Minibinder mutations against a DUF6664 domain-containing protein from Bacillota

Target sequence: MDSNYMPLPERISKQFSEVDSDIVMDLWKNSPPYKALKQQMEEMKKQNPFIMQLLEGKGAVNLTGEEHEILTAFFRLYMKADNMEREHIYFRGHTDGFAYLQKIGALKNE

Starting binder sequence: MVRFSDDVWVKIDGGNVVIIDEARNRETRIAVDDLIRYFAERGDSDAEDIADYLAFVKVSGSDHDLRVVLHEAENYLRAHQ

Every effect reported here rests on a structure prediction model's interface score, so structures and outcomes alike are computed, not measured.

1. Tyr53Thr underperforms the starting design, the initial baseline, in silico. Tyr53, on the binder's second helix, rests against Val24, Met25 and Trp28 of the target, and with threonine there the model cannot place the binder reliably. A short, branched side chain probably cannot cover this hydrophobic patch as the aromatic ring does. Tyr53 stays.

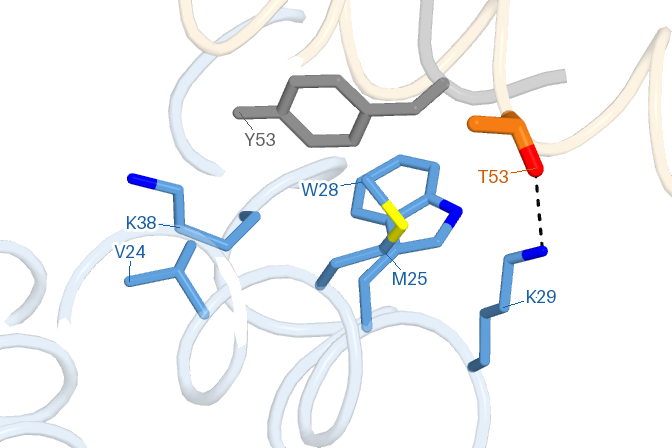
Tyr53Thr, with the old side chain in gray, the new one in orange, and target residues Val24, Met25, Trp28, Lys29 and Lys38 in blue. Dashes in these pictures mark polar contacts in a single prediction; the description keeps to bonds found in a majority of the models.

2. Asp65Gly is inferior to the baseline by the score. Asp65, on the binder's third helix, forms a salt bridge with target Lys38, whereas the glycine variant has no dependable binding geometry. Glycine both removes the charge and tends to loosen a helix, and either effect could contribute. The mutation is dropped.

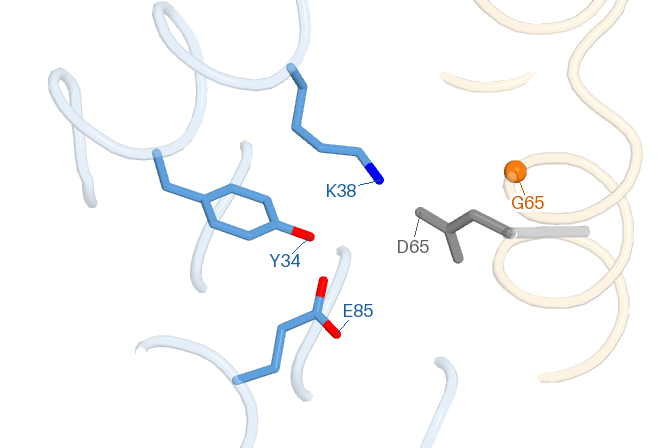
Asp65Gly, with the variant laid onto the earlier design's pose, near target Tyr34, Lys38 and Glu85.

3. Val68Gln is predicted to be harmful. Val68, on the binder's third helix, nestles against target Ser21, Val24 and Met25, and the modelled complex becomes uncertain once it is replaced. A longer side chain ending in a polar amide seems a poor match for this close-fitting, largely nonpolar spot. Valine is retained.

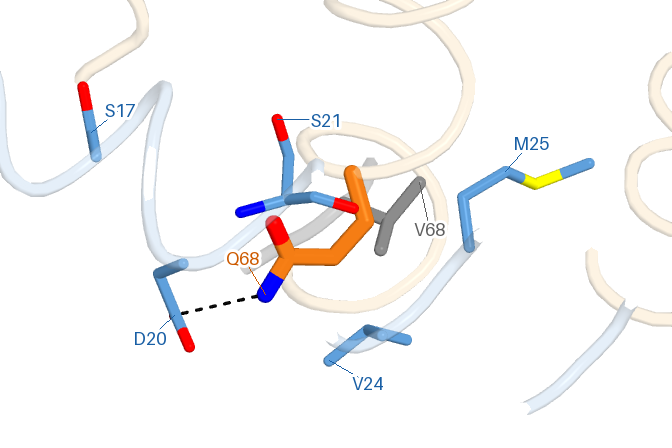
Val68Gln beside target Ser17, Asp20, Ser21, Val24 and Met25.

4. Asp63Glu is predicted to be harmless, finishing about level with the baseline. Asp63, on the binder's third helix, lies near the like charge of target Glu56, while the glutamate has no persistent partner on the target. Losing that apparent repulsion brings no clear gain, which suggests that it costs little. The baseline keeps Asp63.

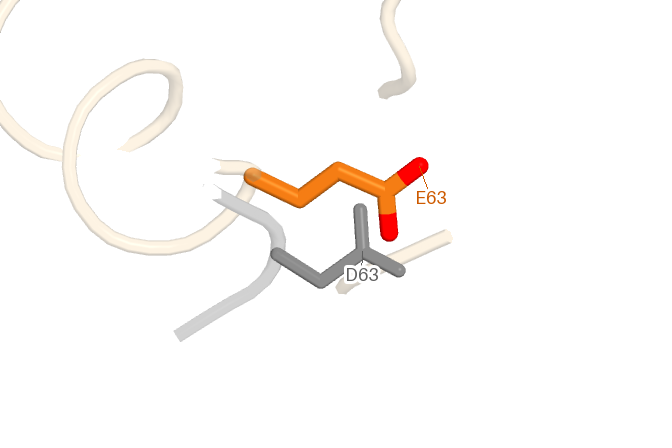
Asp63Glu, with the old binder laid onto the new pose and no target residue close enough to be drawn.

5. Ser60Glu underperforms in silico. Ser60, on the binder's second helix, only grazes target Glu42 and Lys45, and the glutamate variant fails to dock convincingly. Although glutamate could in principle pair with the lysine, its extra bulk or its repulsion from target Glu42 may matter more. Serine remains.

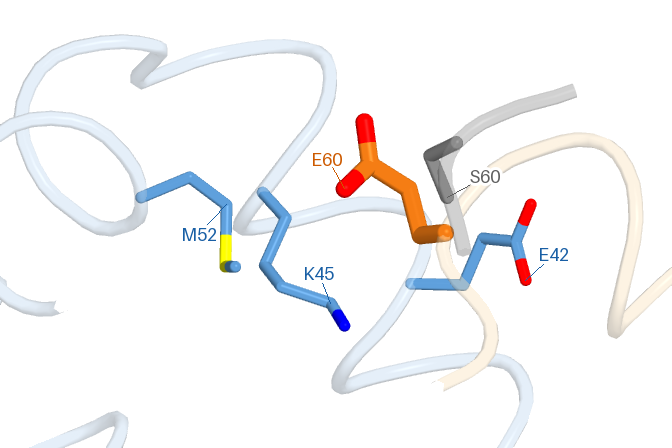
Ser60Glu with target Glu42, Lys45 and Met52.

6. Phe56Asn is inferior by the score. From the binder's second helix, Phe56 lies against target Trp28, Lys38, Gln39 and Glu42; with asparagine, the binder's placement is unresolved. The ring probably supplies a broad nonpolar face for the tryptophan and the aliphatic stems of the polar residues, which a small amide cannot provide. The starting design is still the baseline.

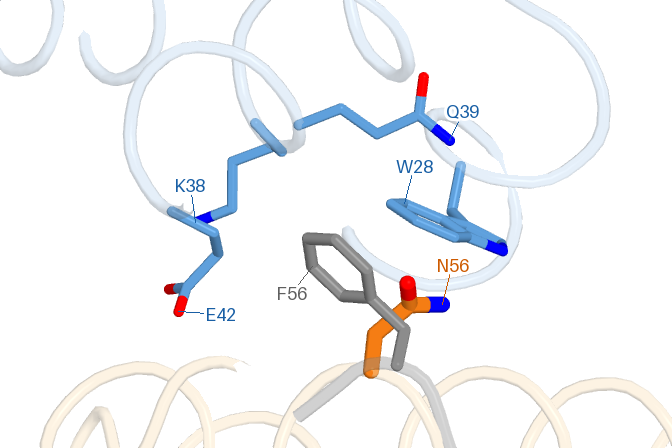
Phe56Asn, with the variant laid onto the earlier design's pose, among target Trp28, Lys38, Gln39 and Glu42.

7. Val59Glu outperforms the baseline in silico. Val59, on the binder's second helix, has no lasting contact with the target, whereas glutamate reaches target Lys46 to form a salt bridge. Elsewhere, the bridge between binder Asp46 and target Lys29 disappears. A long polar side chain plausibly suits this charged part of the target better than valine, though the gain need not come from the new bridge itself. This variant becomes the baseline.

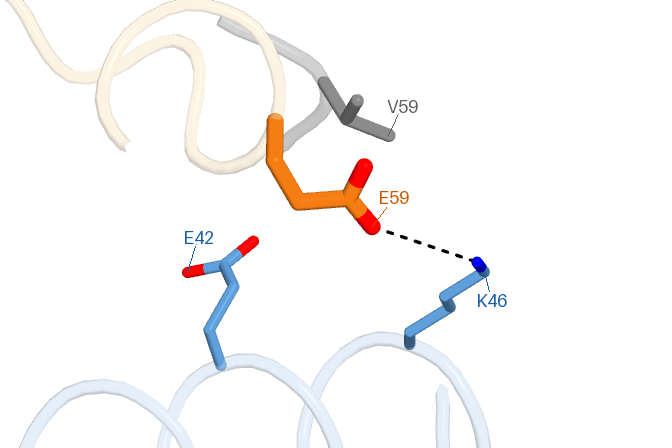
Val59Glu near target Glu42 and Lys46.

8. Val68Leu is predicted to be very harmful. The binder's valine fits against target Ser21, Val24 and Met25, but leucine leaves the model without a trustworthy arrangement of the two chains. Leucine is also hydrophobic, so nonpolar character alone appears insufficient. Together with the glutamine result, this suggests that the site favors the compact, beta-branched shape of valine, which is kept.

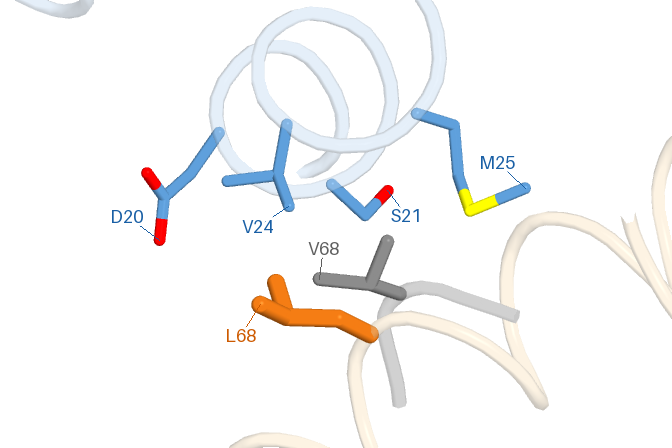
Val68Leu alongside target Asp20, Ser21, Val24 and Met25.

9. Asp52His underperforms the baseline in silico. Asp52, on the binder's second helix, makes a hydrogen bond to target Trp28 and a salt bridge with target Lys35. No well-defined complex emerges with histidine. Being bulkier and mostly neutral, it probably cannot stand in for a carboxylate that serves both partners. Asp52 stays.

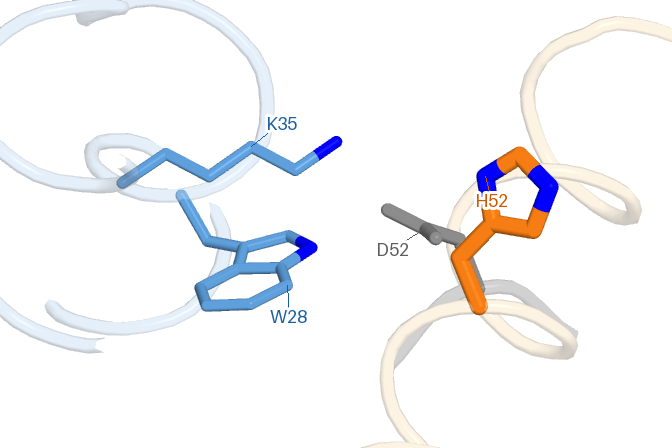
Asp52His with target Trp28 and Lys35.

10. His64Arg is superior by the score. His64, on the binder's third helix, touches target Tyr78 in the starting design but has no consistent contact in the current baseline. Arginine forms salt bridges with target Asp20 and Glu85, and its reach to these acids appears to outweigh its closeness to the positive target Lys38. Binder Arg67 also gains a salt bridge with target Asp20, and binder His71 a hydrogen bond to target Ser21. Arg64 joins Glu59 in the baseline.

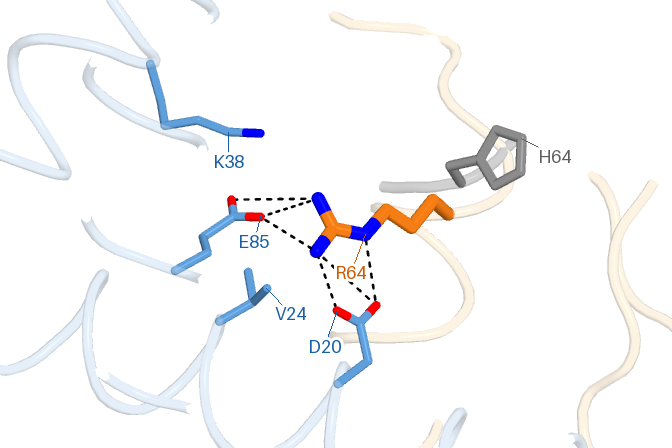
His64Arg among target Asp20, Val24, Lys38 and Glu85.

11. Asp49Leu/Phe56Tyr/Glu72Arg is predicted to be helpful. On the binder's second helix, Leu49 keeps the aspartate's contact with target Lys29 and adds target Met25, while Tyr56 preserves the ring's contacts with target Trp28, Lys38 and Glu42. On the third helix, Arg72 still leans on target Met25 but trades a salt bridge with target Lys29 for a like-charge approach. The binder shifts, gaining hydrogen bonds from its Val68 backbone to target Ser21 and from its His71 to target Ser17. It loses the His71 hydrogen bond to target Ser21, along with the salt bridges from its Asp65 and Arg67 to target Lys38 and Asp20, respectively. Fuller burial of the methionine may help, but no mutation can be credited alone. All three enter the baseline.

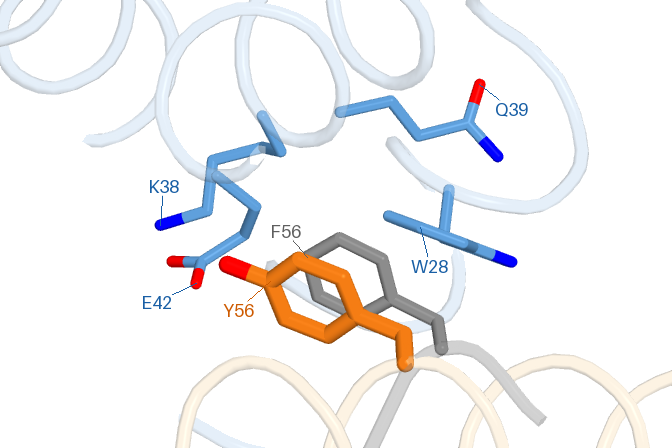
Phe56Tyr beside target Trp28, Lys38, Gln39 and Glu42.

12. Tyr53Trp is far inferior by the score. Tryptophan meets the same target residues as tyrosine: Val24, Met25 and Trp28. Binder Asp52 also gains packing against target Trp28, and binder Arg72 no longer sits close to target Lys29. These contacts do not explain the large loss. Since threonine also underperforms here, the patch may be sensitive to side-chain size and shape in both directions. Tyr53 is retained.

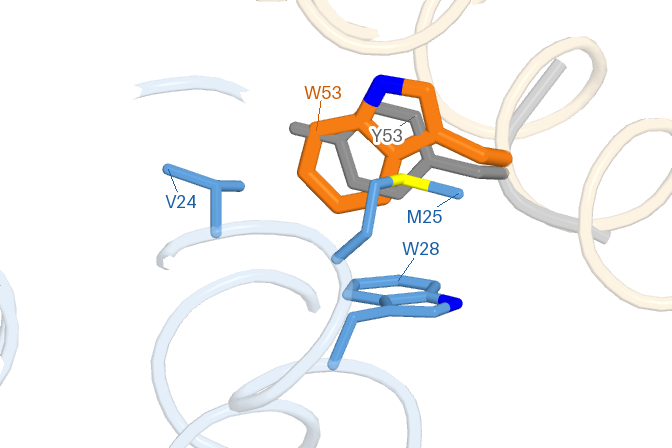
Tyr53Trp against target Val24, Met25 and Trp28.

13. Asp6Ala is about equal to the baseline by the score. Asp6 sits in a binder loop and just brushes target Met6 and Lys14, while alanine makes similarly faint contact with target Glu10. The position seems too peripheral for its charge to matter much. The mutation is not carried forward.

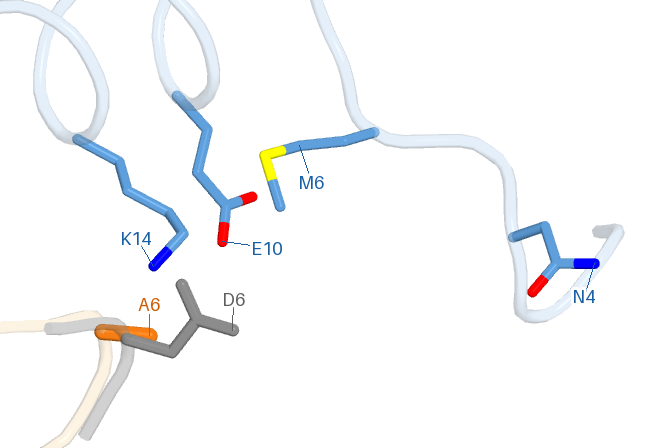
Asp6Ala near target Asn4, Met6, Glu10 and Lys14.

14. Tyr53Val/Glu59Tyr/Val68Leu underperforms by a wide margin in silico. In the baseline, binder Tyr53 and Val68 share the surface around target Val24 and Met25, the Val68 backbone hydrogen-bonds to target Ser21, and binder Glu59 pairs with target Lys46. The variant cannot be positioned with confidence. Val68Leu is very harmful alone in variant 8 and is a likely contributor, as is losing the ring at position 53, but their shares and that of Glu59Tyr cannot be separated. The baseline stands.

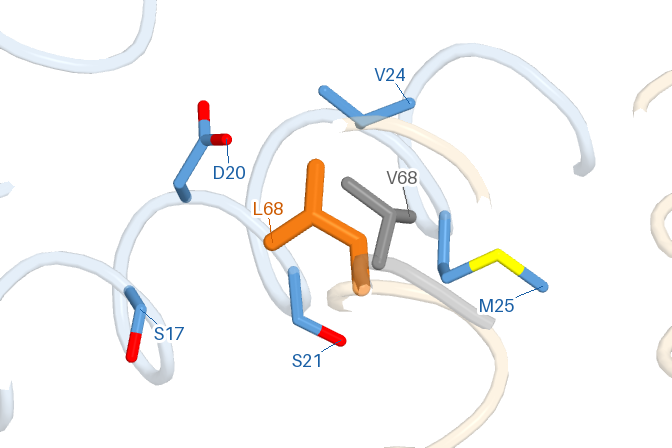
Val68Leu, with the variant laid onto the earlier design's pose, beside target Ser17, Asp20, Ser21, Val24 and Met25.

15. Arg3Glu/Asp6Gly/Glu59Gln is predicted to be harmless, with no clear benefit. Position 3, on the binder's first strand, has no regular target contact with either charge, and glycine at position 6 gives up a light touch on target Met6 and Lys14. Binder Gln59 loses the salt bridge with target Lys46 and only skims target Glu42. That bridge therefore looks dispensable when a long polar side chain remains, unless the other mutations compensate. None of the three is adopted.

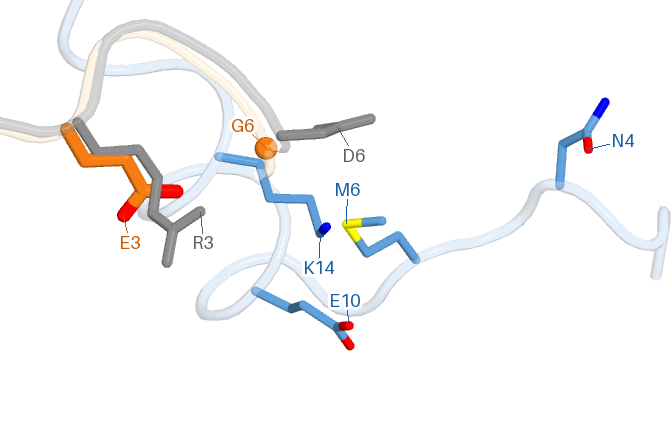
Asp6Gly and Arg3Glu with target Asn4, Met6, Glu10 and Lys14.

16. Val69Trp roughly matches the baseline in silico. Val69, on the binder's third helix, has marginal contact with target Met25, and tryptophan finds no stable partner despite its size. The larger ring is presumably accommodated outside the interface, where it adds little. Val69 stays.

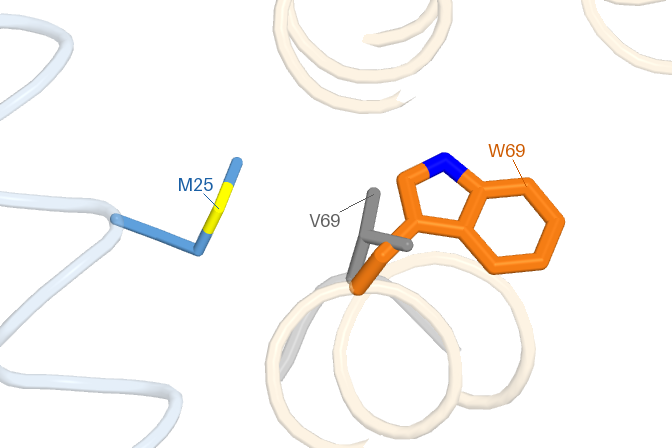
Val69Trp near target Met25.

The best design overall is variant 11, which carries Asp49Leu/Phe56Tyr/Val59Glu/His64Arg/Glu72Arg. It is far superior to the starting design by the score, and its interface is predicted with confidence.

Final binder sequence: MVRFSDDVWVKIDGGNVVIIDEARNRETRIAVDDLIRYFAERGDSDAELIADYLAYVKESGSDRDLRVVLHRAENYLRAHQ

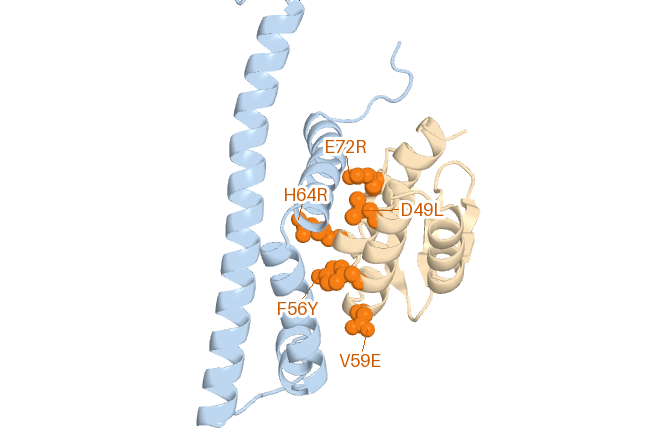
The whole final complex, with the target in pale blue, the binder in pale orange, and side chains that differ from the start as orange spheres.

The predictions favor a binder whose second and third helices fit closely over target Val24, Met25 and Trp28. The core of that fit is tyrosine at binder position 53, valine at 68, and an aromatic ring, phenylalanine or tyrosine, at 56. Binder Leu49 and Arg72 also cover target Met25, though they are tested only together with Tyr56.

Around this core, the model favors complementary polar side chains: aspartate at binder position 52 for target Trp28 and Lys35, and arginine at 64 for target Asp20 and Glu85. Position 59 favors glutamate, near target Lys46, although glutamine may serve as well. Binder Ser60 sits against target Glu42, while binder Arg67 and His71, neither of which is varied, meet the surface around target Ser17.

The changes to avoid in the binder, on these predictions, are lengthening Val68, exchanging Tyr53 for a small residue or tryptophan, and replacing the ring at 56 with a small polar group. Histidine at 52, glutamate at 60 and glycine at 65 are also disfavored. The mutations tried at binder positions 3, 6, 63 and 69 make little computed difference.